The target is a cytoplasmic protein from Enterobacteriaceae, or possibly one domain of it. Its binding site is a mostly helical surface with a short stretch of loop, and the binder is a nanobody. All structures and binding outcomes here come from computation, not measurement.

Target sequence: MIMNFLKAYNDFKESLNGTDSYVVLERNMTLLINEDQRNAAIYFTIRRFAHTYVLLYADQAVTTEFADDVKYEMQQYLNITLQVVNNEYSPERSWVALNKIIIDYEHSKKIF

Starting nanobody: EVQLVESGGGLVQPGGSLRLSCAASEFNFDYYIMHWVRQAPGKGLEWIGRIFVDGKTEYAPSLKSLVTISRDNSKNTLYLQMNSLRAEDTATYYCVREDYGSTGGPVFHWGQGTTVTVSS

A model of the two together, with the target as the first chain:
């Protein structure tokens, strides 16, 4: 199956806030790592974040507020990634974008 | 709700300079590409330029030497610096956030605009 990032982005944006959305995101990032190798590092990073959420919260009761906050945070990382892909960032600009996502994730007050 | 509020418009003399501001709220400003667009009285919309999250800018070729777009992510504020103003720069200036819709096209959120009048 051929996947492009815009489809993965919109699928996640329009999905519900449960763990199934993150499982789908993981699958789409895995496809994109192979189909768009110039951006593999940022796809791998997004996949790791999604995977961590699934590991921590599959079969867990979380509040709607928490689930919405995490989805909003993930959506912001996807917004940056969309900019990288749509504007065909150079390696240097892609590196800056990736570092921003990783640093923001590391400093996030949400646990995922 | 996304909120974009432009300010700094007014009356300015030809040859003068002006800096417009756009205060952003209700979203993570530093994650979005932002645009400036203007509309002169009785004319269509004219794209001025955009600024990426990392600060890289792109401008309409006709305006490239006359304007500078900047952002201050710590203040959630977008700026437009205009120099060597002429009567033809009289317009309403809009701050615009770029987003993406469910089926692939970009979606734009517009501010209310601020009016610049260049006149003696």

Residues are numbered sequentially along each chain, not by an antibody scheme. Each round makes substitutions in the template, the best design so far, and is compared with it.

What happens when the nanobody changes phenylalanine 52 to tyrosine in CDR2, with tyrosine 100 to phenylalanine and serine 102 to methionine in CDR3? Predicted binding is weaker. In the template, Phe52 rests on the target's Asn87 and Tyr89, Tyr100 on its Tyr9 and Leu82, and Ser102 makes a backbone hydrogen bond to its Asn10. The variant cannot be placed reliably, so the cause is unresolved.

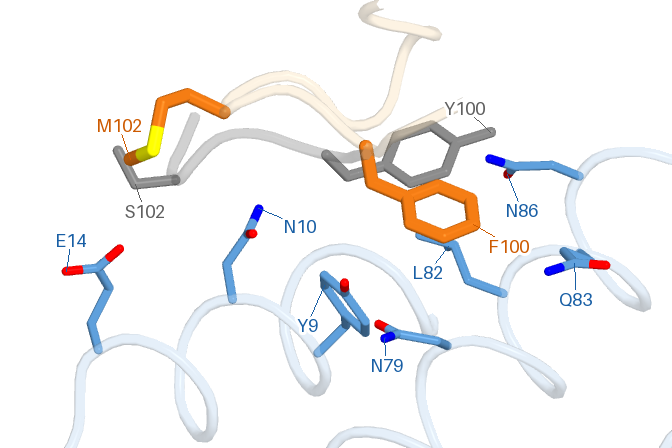
Tyrosine 100 to phenylalanine and serine 102 to methionine, with old side chains gray, new ones orange, and target residues including Tyr9, Asn10 and Leu82 blue. Dashes in these pictures mark polar contacts in a single prediction; the text counts only contacts that most of the models share.

What about phenylalanine 27 to tryptophan in CDR1 and aspartate 54 to asparagine in CDR2? The pair is expected to hurt. The template's Phe27 only grazes the target's Tyr72, whereas Asp54 forms a salt bridge with the target's Arg93. Losing that charge is a plausible cost, but there is no dependable model of the variant, and the tryptophan may contribute.

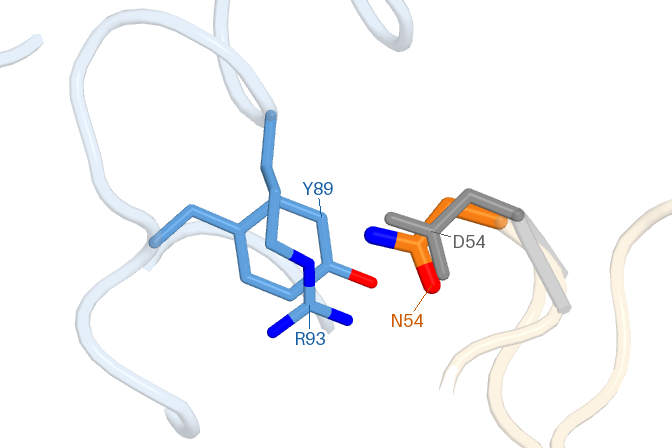
Aspartate 54 to asparagine, overlaid on the template's pose beside target Tyr89 and Arg93.

How does the design fare with asparagine 28 to arginine in CDR1 and lysine 56 to glycine in CDR2? These substitutions are predicted to strengthen binding, and both enter the template. The binder's Asn28 has a backbone hydrogen bond to target Tyr72, while the longer Arg28 lies against target Gln76 and forms salt bridges with Glu73 and Asp104. Gly56 removes a positive charge near the target's Arg93, along with most of the contact there. This round alone cannot divide the credit.

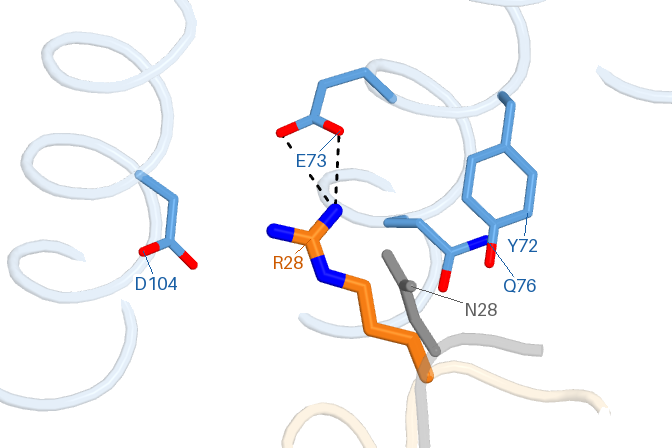
Asparagine 28 to arginine, with target Tyr72, Glu73, Gln76 and Asp104.

What follows from tyrosine 31 to glutamine in CDR1 and threonine 103 to glutamate in CDR3? The predicted effect is strongly negative. The template's Tyr31 sits among the target's Gln76, Ile80, Lys100 and Asp104 and hydrogen bonds to that aspartate, while Thr103 hardly reaches target Leu6. Loss of the ring is the likelier cause, though no trustworthy pose emerges to check it.

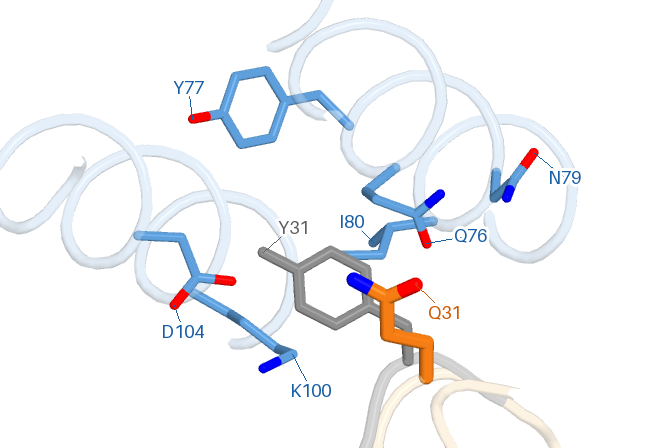
Tyrosine 31 to glutamine, with target Gln76, Ile80, Lys100 and Asp104.

How do aspartate 54 to tyrosine in CDR2 and glutamate 98 to aspartate in CDR3 compare with the template? Predicted binding is much weaker. The binder's Asp54 lies against target Val96 and pairs with Arg93, whereas Glu98 merely brushes target Asn87. A bulky, neutral tyrosine cannot keep the salt bridge, which may explain the loss, although the variant's placement is uncertain.

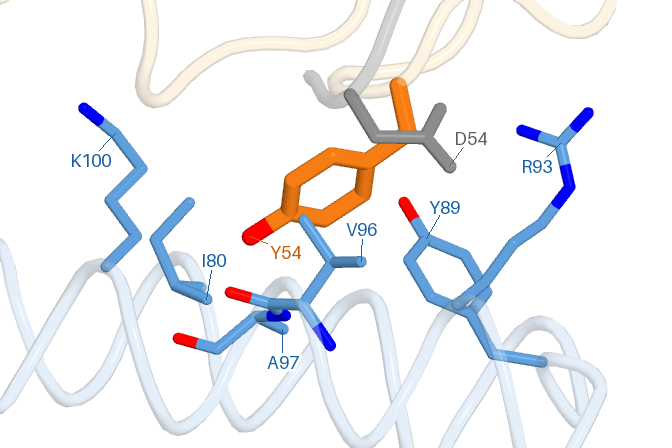
Aspartate 54 to tyrosine, with target Tyr89, Arg93 and Val96.

What comes of aspartate 30 to asparagine in CDR1, with glutamate 98 to serine and glycine 101 to serine in CDR3? The combination is computed to be highly favorable, and all three are carried forward. The binder's Asp30 pairs with target Lys100 but also sits near the negative Asp104. Neutral Asn30 stays against the lysine and presumably avoids that repulsion. The binder's Ser98 and Tyr100 both gain hydrogen bonds to target Glu88, while Ser101 scarcely meets target Leu6. Shedding two negative charges near acidic target residues is a reasonable explanation, though no substitution is isolated.

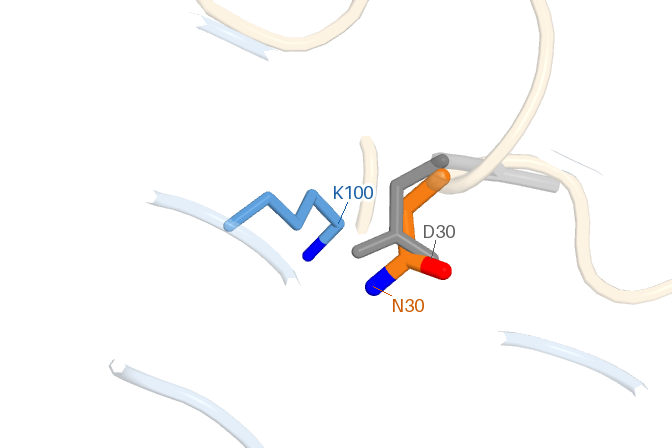
Aspartate 30 to asparagine, with target Lys100.

What does arginine 28 to isoleucine do in CDR1? It is predicted to weaken binding sharply. Ile28 contacts the target's Tyr72 and Gln76 but loses the salt bridge to Glu73, and the binder's Tyr31 and Ile33 lose backbone hydrogen bonds to target Gln83. Nonpolar contact seems a poor replacement for the charge pair.

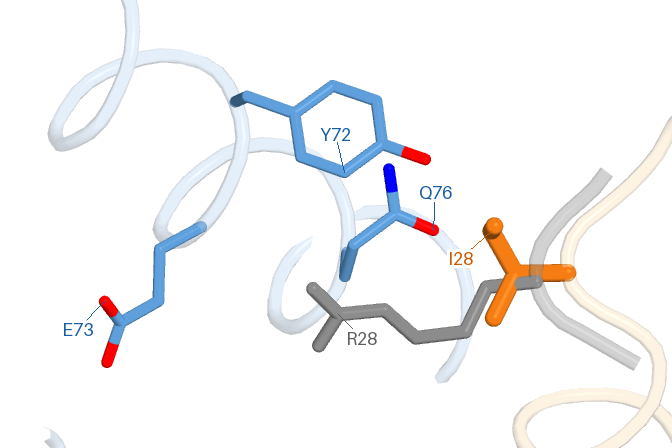
Arginine 28 to isoleucine, with target Tyr72, Glu73 and Gln76.

And glycine 56 to glutamine in CDR2? Predicted binding is about the same, so the template keeps glycine. Gln56 makes fuller contact with the target's Arg93, but the binder's Phe52 loses its own. At target Glu88, a salt bridge from the binder's Arg50 appears as the hydrogen bond from Ser98 disappears. The gains and losses may cancel.

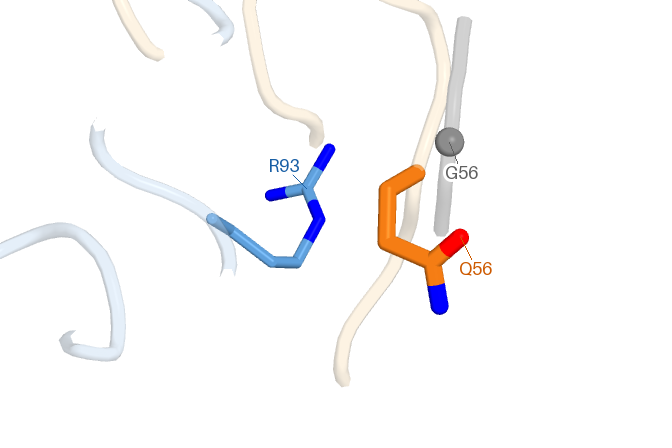
Glycine 56 to glutamine, with target Arg93.

What is the effect of phenylalanine 52 to aspartate in CDR2? It is computed to be roughly neutral and is not kept. Phe52 leans on the target's Tyr89 and Arg93, while Asp52 still meets the tyrosine and forms a salt bridge with the arginine. A charge pair can apparently stand in for the ring, though neighboring contacts also shift.

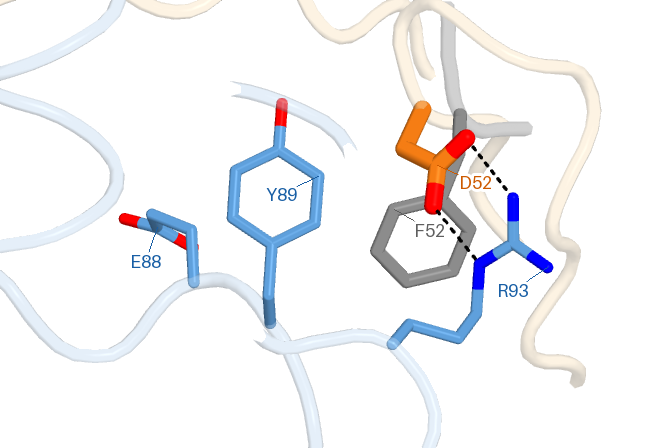
Phenylalanine 52 to aspartate, with target Glu88, Tyr89 and Arg93.

How does tyrosine 31 to phenylalanine in CDR1 fare? It is expected to hurt badly. Only a hydroxyl is removed, yet the variant has no reliable pose. This suggests that the hydrogen bond from the binder's Tyr31 to the target's Asp104 matters, and that the ring alone is not enough.

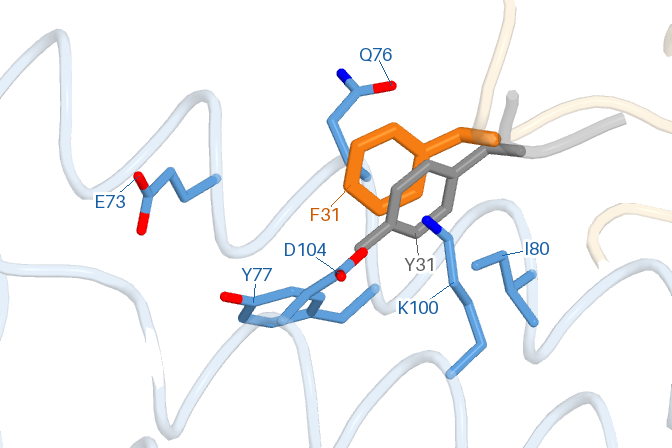
Tyrosine 31 to phenylalanine, with target Tyr77, Ile80, Lys100 and Asp104.

What about isoleucine 33 to asparagine, also in CDR1? The predicted effect is large and negative. Ile33 lies against the target's loop residues Glu88 and Tyr89, with a backbone hydrogen bond to Gln83. Asn33 offers just a hydrogen bond to Tyr89, and the binder's Phe52 and Val53 lose contact with target Tyr89 and Ile80, respectively. The nonpolar side chain probably supports this whole patch.

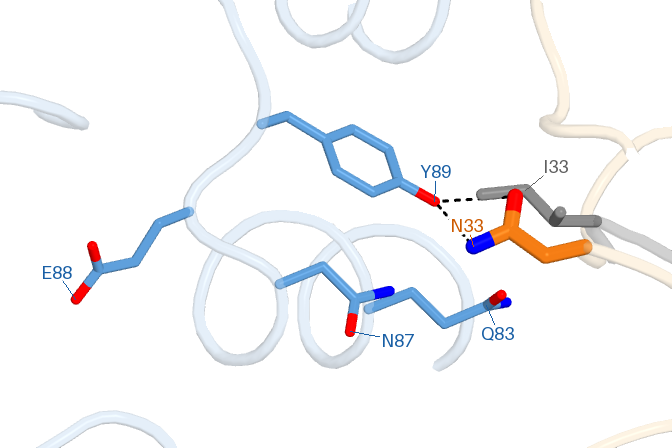
Isoleucine 33 to asparagine, with target Gln83, Glu88 and Tyr89.

What happens with arginine 28 to tyrosine in CDR1? Predicted binding is far weaker. The new contacts cannot be assigned with confidence, but tyrosine, like isoleucine, lacks the charge to pair with the target's Glu73. Both results point to the value of that salt bridge.

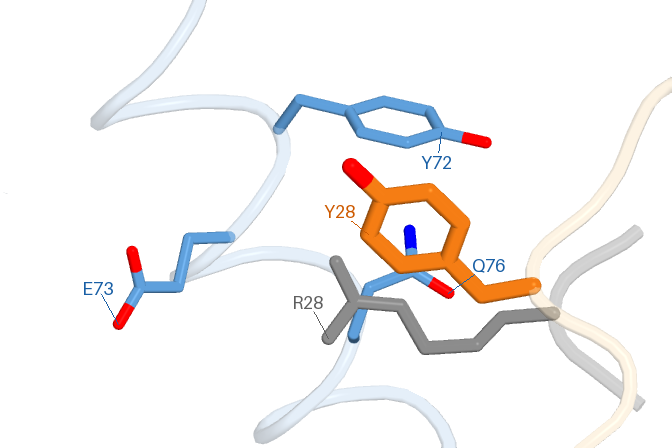
Arginine 28 to tyrosine, with target Tyr72, Glu73 and Gln76.

What if phenylalanine 52 to aspartate in CDR2 comes with serine 98 to glutamate in CDR3? Together they are computed to be very unfavorable. Asp52 alone makes little difference on this template, which implicates Glu98, at least in this pairing. No clear pose is available, but glutamate would plausibly replace serine's hydrogen bond to target Glu88 with repulsion.

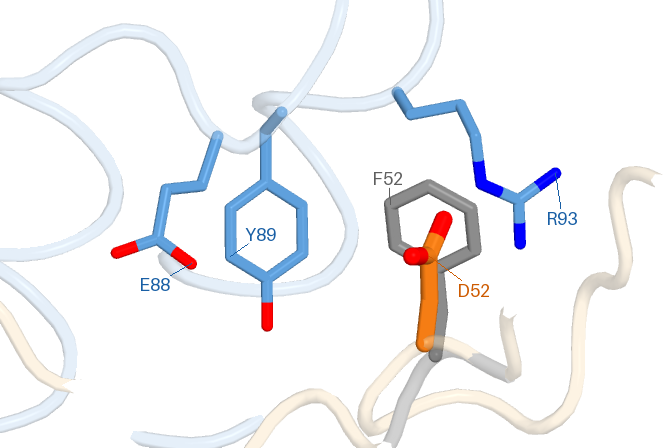
Phenylalanine 52 to aspartate, overlaid on the template's pose beside target Glu88, Tyr89 and Arg93.

How does glycine 56 to lysine in CDR2 turn out? It is expected to help, and the template takes back its starting residue here. Lys56 lies along the target's Arg93 despite their like charges. The binder's Arg50 gains a salt bridge to target Glu88 as Ser98 loses its hydrogen bond there, and Asn30 gains a backbone hydrogen bond to target Lys100. Glutamine produces most of the same shifts, so the contacts do not fully explain lysine's advantage. The result also hints that Arg28 drives the earlier gain it shares with Gly56.

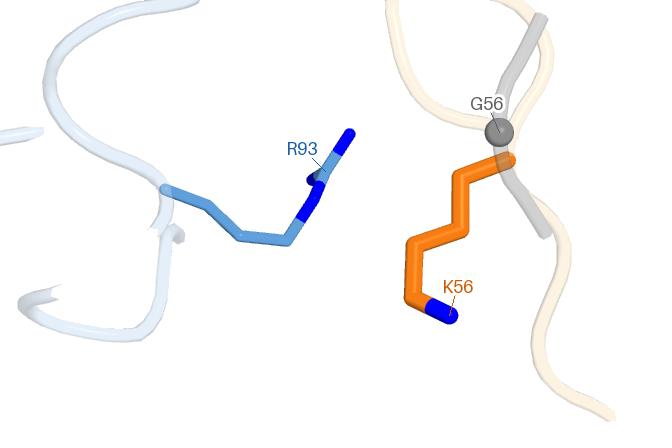
Glycine 56 to lysine, with target Arg93.

What results from phenylalanine 27 to glutamate and tyrosine 31 to asparagine in CDR1, plus phenylalanine 52 to lysine in CDR2? The set is predicted to weaken binding greatly. Asparagine is unlikely to fill the space of the binder's Tyr31, and Lys52 replaces a ring on target Tyr89 with a positive charge near Arg93. Either could matter more than the peripheral position 27, but the pose is unsettled and the effects cannot be separated.

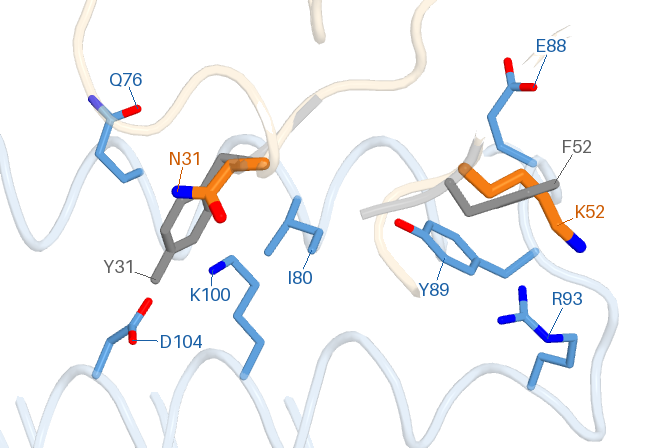
Tyrosine 31 to asparagine and phenylalanine 52 to lysine, overlaid on the template's pose beside target Ile80, Tyr89, Arg93 and Asp104.

What do asparagine 30 to tyrosine in CDR1 and glycine 104 to valine in CDR3 do? Their predicted effect is strongly negative. The template's Asn30 has a backbone hydrogen bond to target Lys100, and Gly104 only skims target Leu6. Added bulk may crowd the interface, or valine may restrict the loop, but no dependable structure shows which.

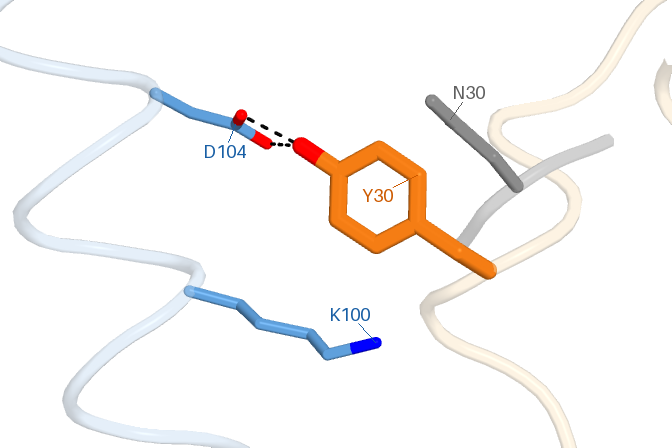
Asparagine 30 to tyrosine, with target Lys100 and Asp104.

The best design overall is the template with Lys56 restored: EVQLVESGGGLVQPGGSLRLSCAASEFRFNYYIMHWVRQAPGKGLEWIGRIFVDGKTEYAPSLKSLVTISRDNSKNTLYLQMNSLRAEDTATYYCVRSDYSSTGGPVFHWGQGTTVTVSS

It differs from the start by Arg28, Asn30, Ser98 and Ser101. Its predicted binding is much stronger, and its interface is modelled with confidence.

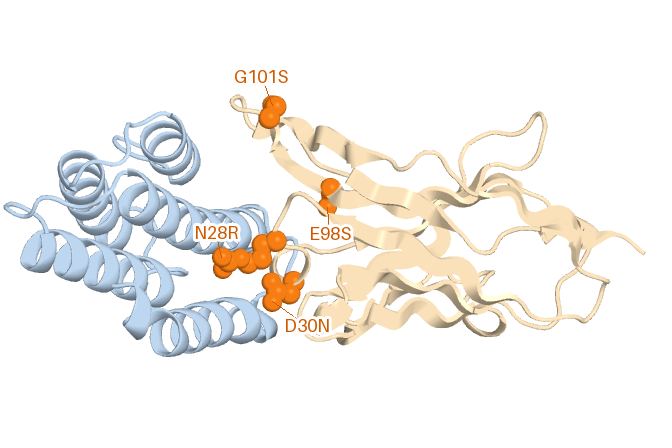
The final complex, with the target pale blue, the binder pale orange, and side chains that differ from the start as orange spheres.

For this target, the predictions favor a binder anchored through CDR1. Position 31 calls for tyrosine, with its ring among the target's helical residues and its hydroxyl available to Asp104. Position 28 favors arginine opposite target Glu73, and position 33 a nonpolar side chain against the target's Glu88 and Tyr89. Compact, neutral, polar residues appear to suit binder positions 30 and 98, near acidic parts of the target.

Around the target's Arg93, the predictions favor the binder's Lys56 and probably Asp54, while position 52 accepts phenylalanine or aspartate. The binder's Tyr32, Arg50, Val53, Tyr100 and Ser102 complete the modelled interface, though none is tested alone. The changes to avoid are replacing Tyr31, removing the charge at 28, putting a polar residue such as asparagine at 33 and, on evidence from combined substitutions only, losing the acid at 54 or placing one at 98.